# Antibody substitutions against a DUF2190 family protein

Target, a DUF2190 family protein from Alphaproteobacteria: MAATHFSGPVQAGTKKDADQTGAANIGSVLLTQTLTLTQNGTTAVTAAFVLPANSQIVGFNVDTVTAWNSGTSDTLTIGTAAAGSQYVGGVSVATAARAAISYTAAELLAMSNIGVNTTVDVTVTPVGTAATAGTTIVTIEYIQAAQ

Starting Fv, with heavy (HC) and light (LC) chains each numbered sequentially: VH: DVQLQESGPSLVKPSQTLSLTCSVTGDSITNDYWSWIRKFPGNRLEYMGYVQDEENIYYNPSLKSRISITRDTSKNQYYLDLNSVTTEDTATYYCANQELNYWGQGTLVTVSA VL: DIVLTQSPATLSVTPGNSVSLSCRASQSVIFLLHWYQQKSHESPRLLIKYIHQRESGIPSRFSGSGSGTDFTLSINSVETEDFGMYFCQQAFEEPVTFGGGTKLEIK

Folding the sequences together gives this model.
């Protein structure tokens, strides 16, 4: 199967061309990054996305491929530092499924512009007996502000 | 949906062993951690412990090795044994899943002579 | 063990009015704080997990807030079906512990 490669800028959608006045060619490209987090016994696991300053976060997918099996809980948060929760305030990773995520108004505000913080930290916090299994894939979707 | 149901005697004499059964339907007990919680007169809740398998068991230190939690995967049941009971062990006993969002109906166990 | 202190122990309210229930932890439990309702002769029912996330089927008049050590369950426009016991619960450290409860009763 052949793959399509883009070797230069991609212009998102438009009826606009060089001959038309008053039309603006305003489009955005949705950017993504993916992380994998794997259990480390009783130790919390943190990984980070690195984004340009002033990125707008559109959302996250949290897909647990192998359920985490700590004795009391295995909980994922996403925030501005390890164990932070500014973007995602807690979802279980104890079930092999895509997590249902609901954002509060404060989380949505934080996601709308990350400001000068260029890292987005994903943490799984285990509680209880040591995990022996657990793998979760996190995808961030974001838009970089045009300058 | 997961459903849990406690069963066992409602009256136990002091110094005996309190033995309860939790029957689980709607999921295999091999897929989760399973808990025992009790509620004393006066509305105090105490988390007693959990089991997943023989190597993944937790007991609340307050129970001083009097507690044993075991399972039988062929019956899809797990069990509570509490040794050397006193009248202070009178409580309603609940079984629940790991996240404590599915609870049995509870069973009152009275410890009296 | 982490001690969760709930106040007040009893709260009398006329239906239609709003109330707030307090839970204070003896140390930070970060975001691992949950709220349960228990009516007479029933099992505990999970209302809110992770401080503010309502469980499926829980009315929007219930909300949670707080952080670290100080947490609040709010009930806007209390309905007669809301009377009963309310417990907070931490899952940050073993053993899992519960607050002493707040009884919400009709005035």
């Amino acid at each position: 199967m052949a793959a399509t490669h883009f070797s230069g800028p991609v212009q998102a959608g438009t009826k606009k061309d060089a001959d038309q006045t008053g039309a603006a060619n305003i489009g955005s490209v949705l950017l993504t990054q993916t992380l994998t987090l794997t259990q480390n016994g009783t130790t919390a696991v943190t990984a980070a996305f690195v984004l340009p300053a002033n990125s707008q976060i559109v959302g996250f997918n949290v897909d647990t491929v192998t359920a985490w099996n700590s004795g009391t809980s295995d909980t994922l948060t996403i925030g501005t530092a390890a164990a932070g929760s500014q973007y995602v305030g807690g979802v279980s990773v104890a079930t092999a499924a895509r997590a249902a995520i609901s954002y509060t108004a404060a989380e949505l505000l934080a996601m709308s512009n990350i400001g000068v913080n260029t890292t987005v930290d994903v943490t799984v916090t285990p509680v209880g007996t040591a995990a022996t299994a657990g793998t979760t894939i996190v995808t961030i979707e974001y838009i970089q502000a045009a300058q | 949906d997961v459903q849990l149901q406690e069963s066992g005697p409602s009256l136990v004499k002091p110094s005996q062993t309190l033995s309860l059964t939790c029957s689980v339907t709607g999921d295999s007990i091999t897929n989760d951690y399973w808990s025992w919680i009790r509620k004393f007169p006066g509305n105090r809740l105490e988390y007693m412990g959990y089991v997943q398998d023989e190597e993944n068991i937790y007991y609340n230190p307050s129970l001083k090795s009097r507690i044993s939690i075991t399972r039988d995967t062929s019956k899809n049941q797990y069990y509570l044994d509490l040794n050397s009971v006193t009248t202070e062990d009178t409580a309603t006993y609940y079984c629940a899943n790991q996240e404590l969002n599915y609870w049995g109906q509870g069973t009152l166990v009275t410890v009296s002579a | 063990d982490i001690v969760l202190t709930q106040s007040p122990a009893t709260l009398s309210v006329t239906p239609g009015n709003s109330v707030s229930l307090s839970c204070r932890a003896s140390q930070s439990v970060i975001f691992l704080l949950h709220w349960y309702q228990q009516k007479s002769h029933e099992s505990p029912r999970l209302l809110i997990k992770y401080i503010h996330q309502r469980e499926s089927g829980i009315p929007s008049r219930f909300s949670g807030s707080g952080s670290g050590t100080d947490f609040t369950l709010s009930i806007n426009s209390v309905e007669t079906e809301d009377f009963g016991m309310y417990f907070c619960q931490q899952a940050f450290e073993e053993p899992v512990t519960f607050g002493g409860g707040t009884k919400l009763e009709i005035k």

All structures and binding effects here are computed predictions, so experiments might show something different.

## Design 1

Can LC Y50D with LC V96Y be regarded as beneficial for engaging the target?

Prediction: No, the pair is detrimental. In the parent, here the starting Fv, LC Y50 in CDR-L2 hydrogen-bonds to target T75 and rests against T75 and G90, while LC V96 in CDR-L3 grazes target T72. The variant cannot be placed reliably. A short, charged aspartate may cover this uncharged patch poorly.

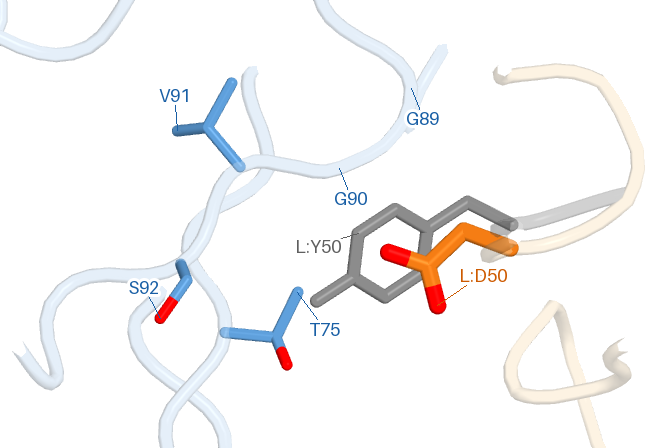
LC Y50D overlaid on the parent's pose near target T75 and G90, with the old side chain gray, the new orange and target residues blue. Only one of the repeated predictions is pictured each time, with dashes for its possible hydrogen bonds; the discussion ignores those that don't recur across predictions.

## Design 2

Do HC I57P and LC Y50L reduce affinity for the target?

Prediction: Yes, affinity seems to decrease. HC I57 in CDR-H2 has no stable target contact, but proline could distort its backbone. Leucine at LC 50 lacks the hydroxyl that bonds to target T75. Either could matter, and the new binding geometry is uncertain.

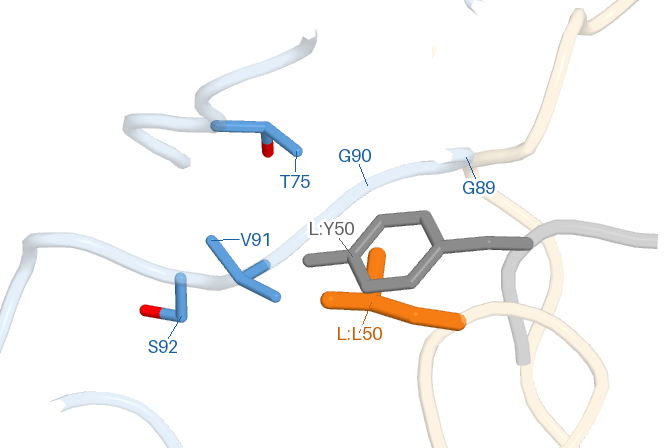
LC Y50L beside target T75, G90 and V91.

## Design 3

True or false: LC F31L with LC Y50E strengthens binding.

Prediction: False; binding gets weaker. LC F31 in CDR-L1 lies against target T75 and T77, adjoining the patch under LC Y50. No dependable complex emerges, perhaps because both rings are lost from this surface.

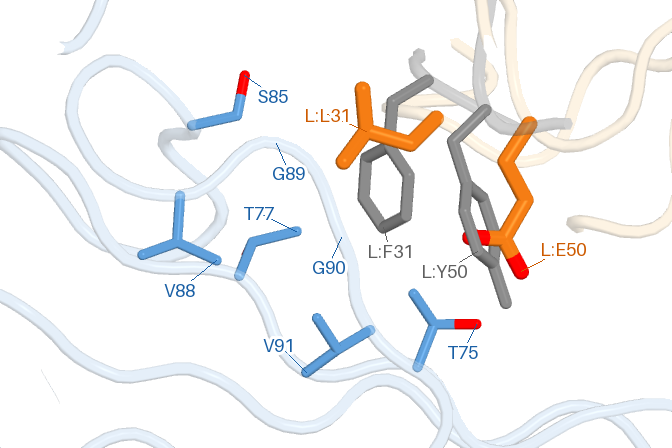
LC F31L and Y50E near target T75, T77 and G90.

## Design 4

Do HC Y50G and LC E94P affect how the antibody binds?

Prediction: They seem to: binding weakens. HC Y50 in CDR-H2 contacts target G71 and T129 and bonds to the T129 backbone. LC E94 in CDR-L3 bonds to target T72 and touches G128. The variant's placement is unclear, but neither glycine nor proline can supply those side-chain hydrogen bonds.

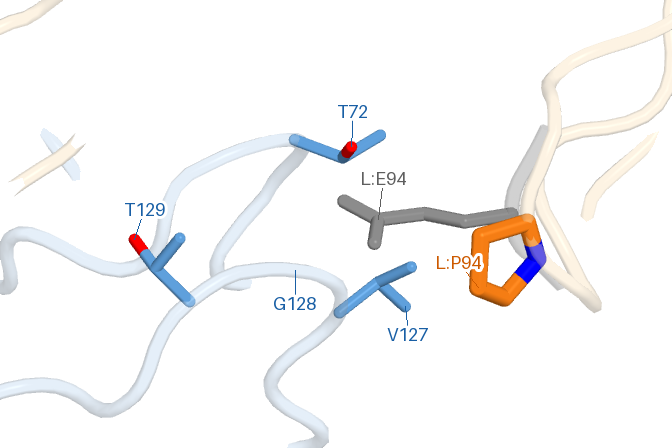
LC E94P overlaid on the parent's pose near target T72 and G128.

## Design 5

Can HC N56R with HC Q98R be considered beneficial for binding?

Prediction: Yes, it is beneficial, and this design becomes the parent. HC Q98 in CDR-H3 bonds to the backbone of target S70 and G71. Arginine bonds to the W68 and S70 backbone, keeps contact with G71 and T72, and adds a salt bridge to target D74.

In CDR-H2, HC N56 only brushes target T129 and A130, whereas arginine lies against T129 and bonds to T132. HC Y50 also gains a bond to target T129. Longer reach and complementary charge probably help, though the substitutions share the credit.

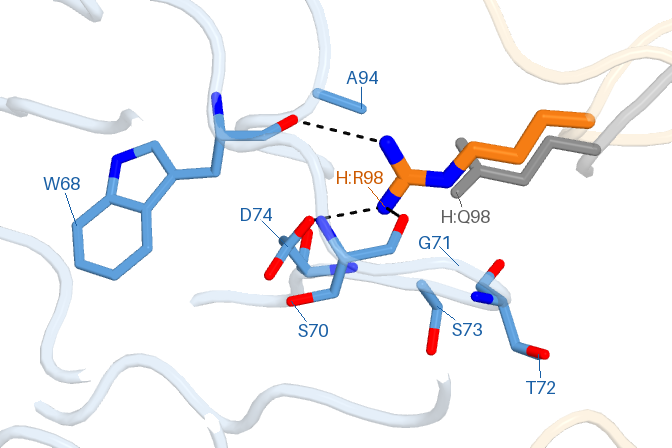
HC Q98R among target W68, S70 and D74.

## Design 6

Do HC R56V and LC F31L lower affinity?

Prediction: Yes, affinity seems to fall sharply. Valine cannot reproduce the hydrogen bond from HC R56 to target T132, and leucine may fit target T75, T77 and G90 less well than LC F31 does. Without a trustworthy model of the complex, both explanations are tentative.

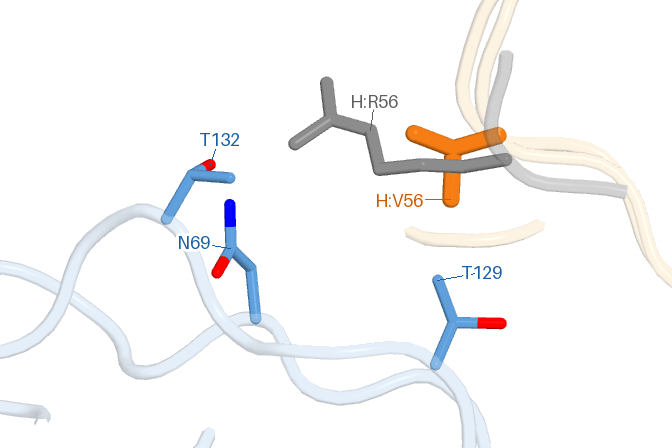
HC R56V near target N69, T129 and T132.

## Design 7

True or false: HC Y33A with HC Q52N strengthens binding.

Prediction: True, binding improves, and both substitutions join the parent. HC Y33 in CDR-H1 covers target N69, S70 and G71 and bonds to the N69 backbone; alanine merely skims G71. In CDR-H2, HC Q52 has no lasting contact, but asparagine takes up bonding to that backbone. HC R98 also gains contact with target N69 and S70. Removing the bulky ring may let its neighbours settle against this loop.

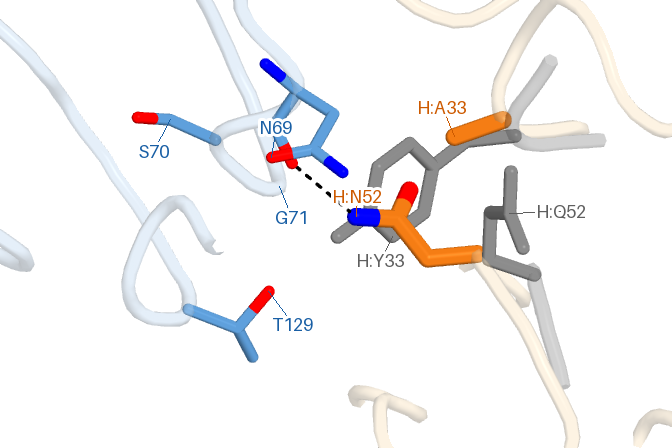
HC Y33A and Q52N beside target N69, S70 and G71.

## Design 8

Do LC I30T and LC F31I affect binding?

Prediction: They seem to: binding improves, making this the new parent. LC 30 in CDR-L1 has no consistent contact before or after. LC 31 shifts from target T75 and T77 to T77 and G89. Elsewhere, HC N52 gains a hydrogen bond to target T129, and LC Y50 to the target S92 backbone. The compact, branched isoleucine may let the Fv seat better, although its effect is not isolated.

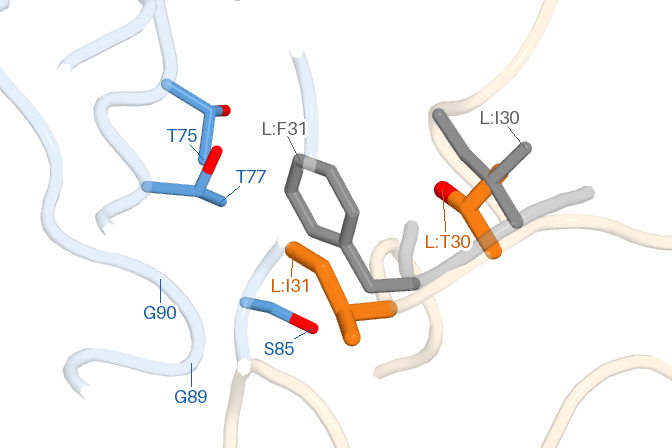
LC F31I and I30T near target T75, T77 and G89.

## Design 9

Can HC Y50F with LC I31R be regarded as beneficial?

Prediction: No, it is highly detrimental. Phenylalanine lacks the hydroxyl through which HC Y50 bonds to the target T129 backbone. Arginine brings length and charge to where LC I31 meets uncharged target T77 and G89. Either could explain why no convincing bound arrangement appears.

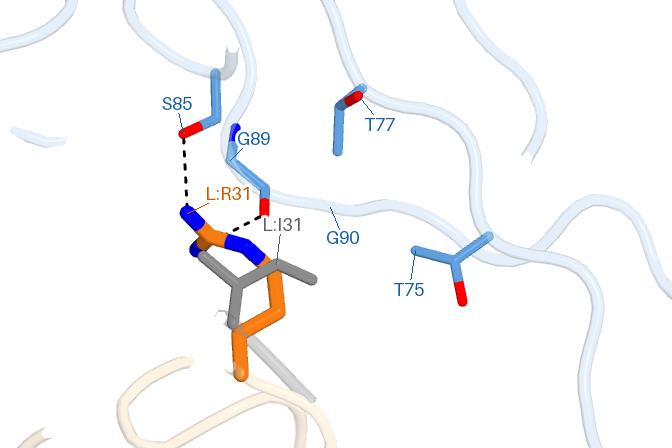
LC I31R beside target T77 and G89.

## Design 10

Do HC R98W and LC L32M reduce affinity?

Prediction: Yes, affinity seems to drop greatly. Tryptophan cannot replace the salt bridge from HC R98 to target D74 and may crowd the adjoining loop. Methionine in CDR-L1 could also disturb the contact of LC L32 with target T75. The new contacts remain unresolved.

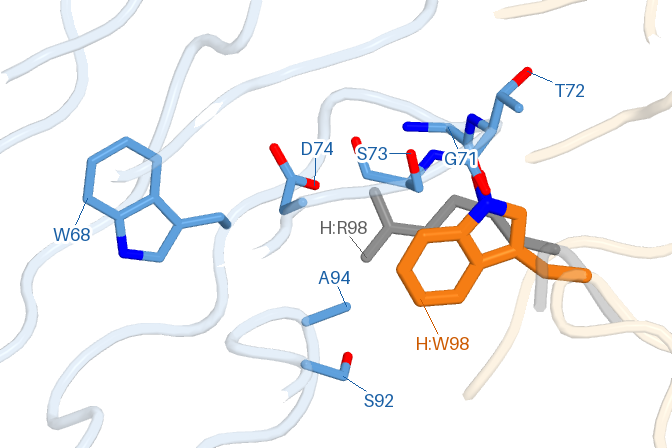
HC R98W near target W68, T72 and D74.

## Design 11

True or false: HC R98N with LC F92Y strengthens binding.

Prediction: False; binding gets weaker. HC N98 touches target G71 and bonds to its backbone, but loses the D74 salt bridge and the bonds to W68 and S70. Gains by HC Y50 at target S70 and T72, and by HC R56 at target T129, apparently fail to compensate. LC 92 in CDR-L3 hardly reaches target V127 with either ring, so arginine's loss is the likelier cause.

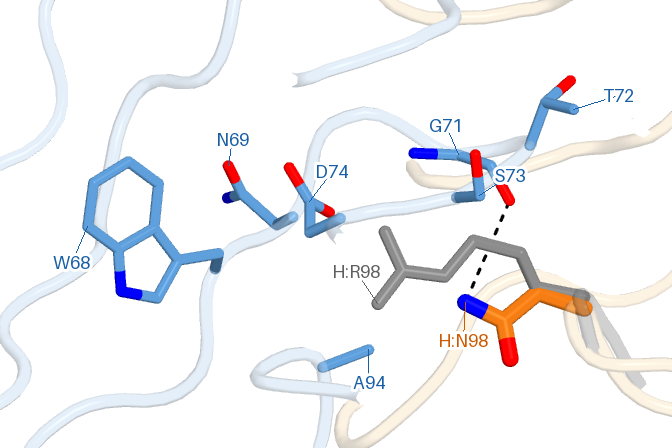
HC R98N near target W68, G71 and D74.

## Design 12

Do HC R98K and LC Y50H alter binding?

Prediction: They seem to: binding weakens. HC K98 keeps the salt bridge to target D74 and the backbone bonds to W68 and S70, but loses packing against N69 and S70. LC H50 still covers target T75, G90 and V91, while its backbone bond moves from S92 to G90. With so much preserved, the contacts only partly explain the decline.

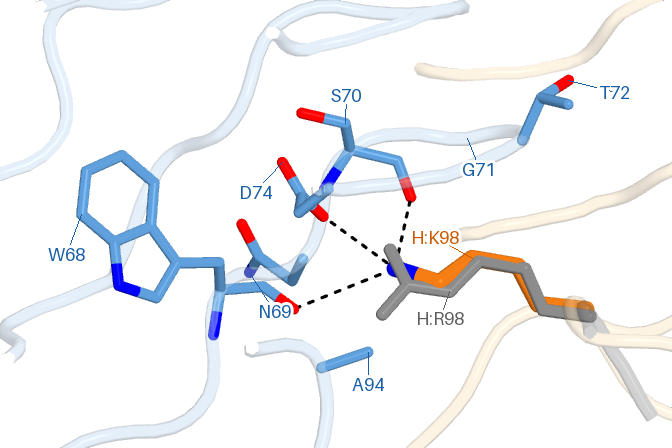
HC R98K among target N69, S70 and D74.

## Design 13

Can HC I57A with LC I31W be considered helpful for engaging the target?

Prediction: No, it is strongly detrimental. HC 57 grazes target T129 either way. At LC 31, tryptophan keeps target T77 but trades G89 for T75. LC Q53 gains a bond to the target G89 backbone, yet LC Y50 loses its bond to target S92 and HC R56 its packing against target T129. The large ring may shift how the whole Fv sits.

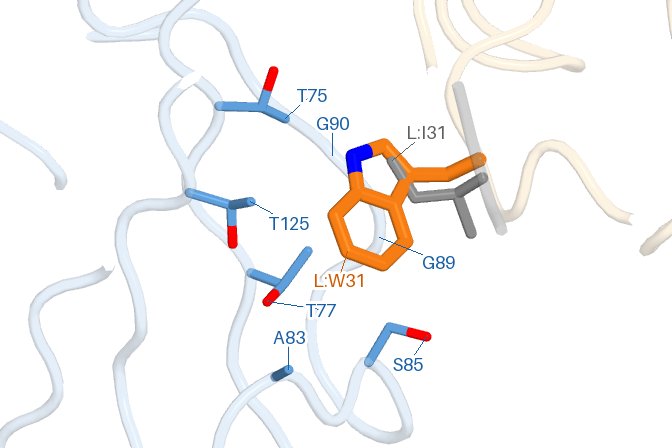
LC I31W beside target T75, T77 and G89.

## Design 14

Do HC R98I and LC E94W decrease affinity?

Prediction: Yes, affinity seems to decrease steeply. Isoleucine offers none of the polar links that HC R98 makes to target W68, S70 and D74, and tryptophan removes the LC E94 carboxylate that bonds to target T72. No reliable placement is found, possibly because these hydrophobic groups suit the polar surface poorly.

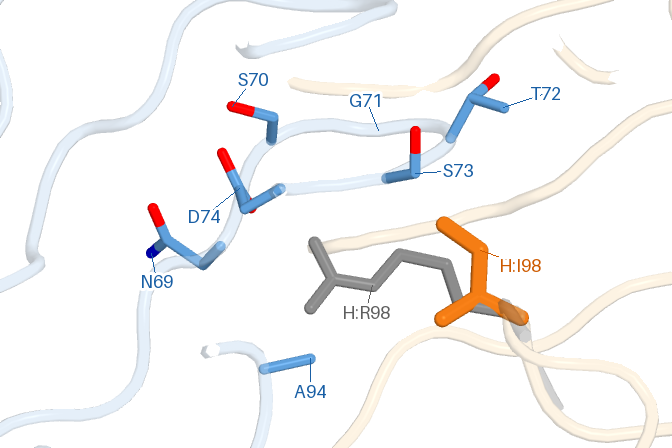
HC R98I overlaid on the parent's pose near target S70, T72 and D74.

## Design 15

True or false: HC R98S with LC E94V strengthens binding.

Prediction: False; binding gets much weaker. HC S98 scarcely reaches target G71 and T72, giving up arginine's salt bridge and backbone bonds. LC V94 touches target T72 without the former hydrogen bond. HC A33 gains contact with target G71 and HC Y50 a bond to the S70 backbone, but HC N52 and R56 lose interactions with target T129. The polar network appears to loosen beyond the substituted sites.

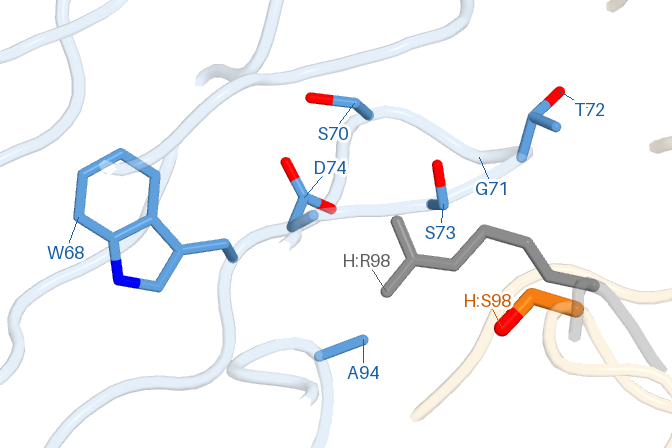
HC R98S near target G71, T72 and D74.

## Design 16

Do LC E94T and LC V96Y influence binding?

Prediction: They seem to: binding weakens greatly. Threonine may be too short to keep the bond from LC E94 to target T72, while tyrosine may crowd the spot where LC V96 lightly meets that residue. The modelled complex is too uncertain to separate these possibilities.

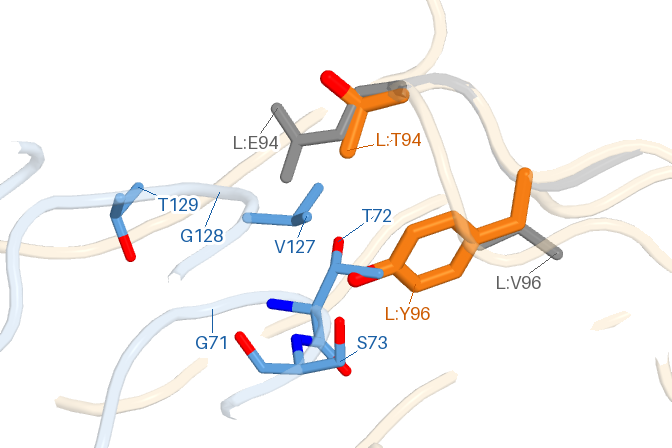
LC E94T and V96Y overlaid on the parent's pose near target T72 and G128.

## What the target wants from a binder

Design 8 is the best overall and is predicted to bind far better than the start. It carries HC Y33A, Q52N, N56R and Q98R, with LC I30T and F31I.

Final sequence: VH: DVQLQESGPSLVKPSQTLSLTCSVTGDSITNDAWSWIRKFPGNRLEYMGYVNDEERIYYNPSLKSRISITRDTSKNQYYLDLNSVTTEDTATYYCANRELNYWGQGTLVTVSA VL: DIVLTQSPATLSVTPGNSVSLSCRASQSVTILLHWYQQKSHESPRLLIKYIHQRESGIPSRFSGSGSGTDFTLSINSVETEDFGMYFCQQAFEEPVTFGGGTKLEIK

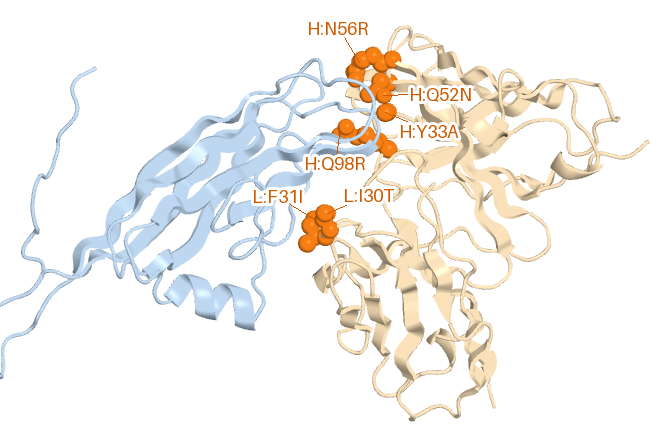
The final complex, with the target pale blue, the binder pale orange and side chains that differ from the start as orange spheres.

The predictions favor heavy-chain hydrogen-bond donors facing the target's loops. Arginine at HC 98 pairs with target D74 while bonding to the W68 and S70 backbone. HC Y50, N52 and R56 together engage target N69, G71 and the loop around T129, with a small residue at HC 33 alongside. HC E99 bonds to target S92.

On the light chain, they favor compact hydrophobic residues at LC 31 and 32 against target T77, G89 and T75, tyrosine at LC 50 across target T75 and G90 to S92, and glutamate at LC 94 for target T72. LC H52 and Q53 add contacts with target T104 and G90.

Because substitutions come in pairs, rules for single positions are inferences. With that caution, the predictions argue against replacing HC R98, even with lysine, giving up LC E94 or either chain's Y50, and placing arginine or tryptophan at LC 31 or tyrosine at LC 96.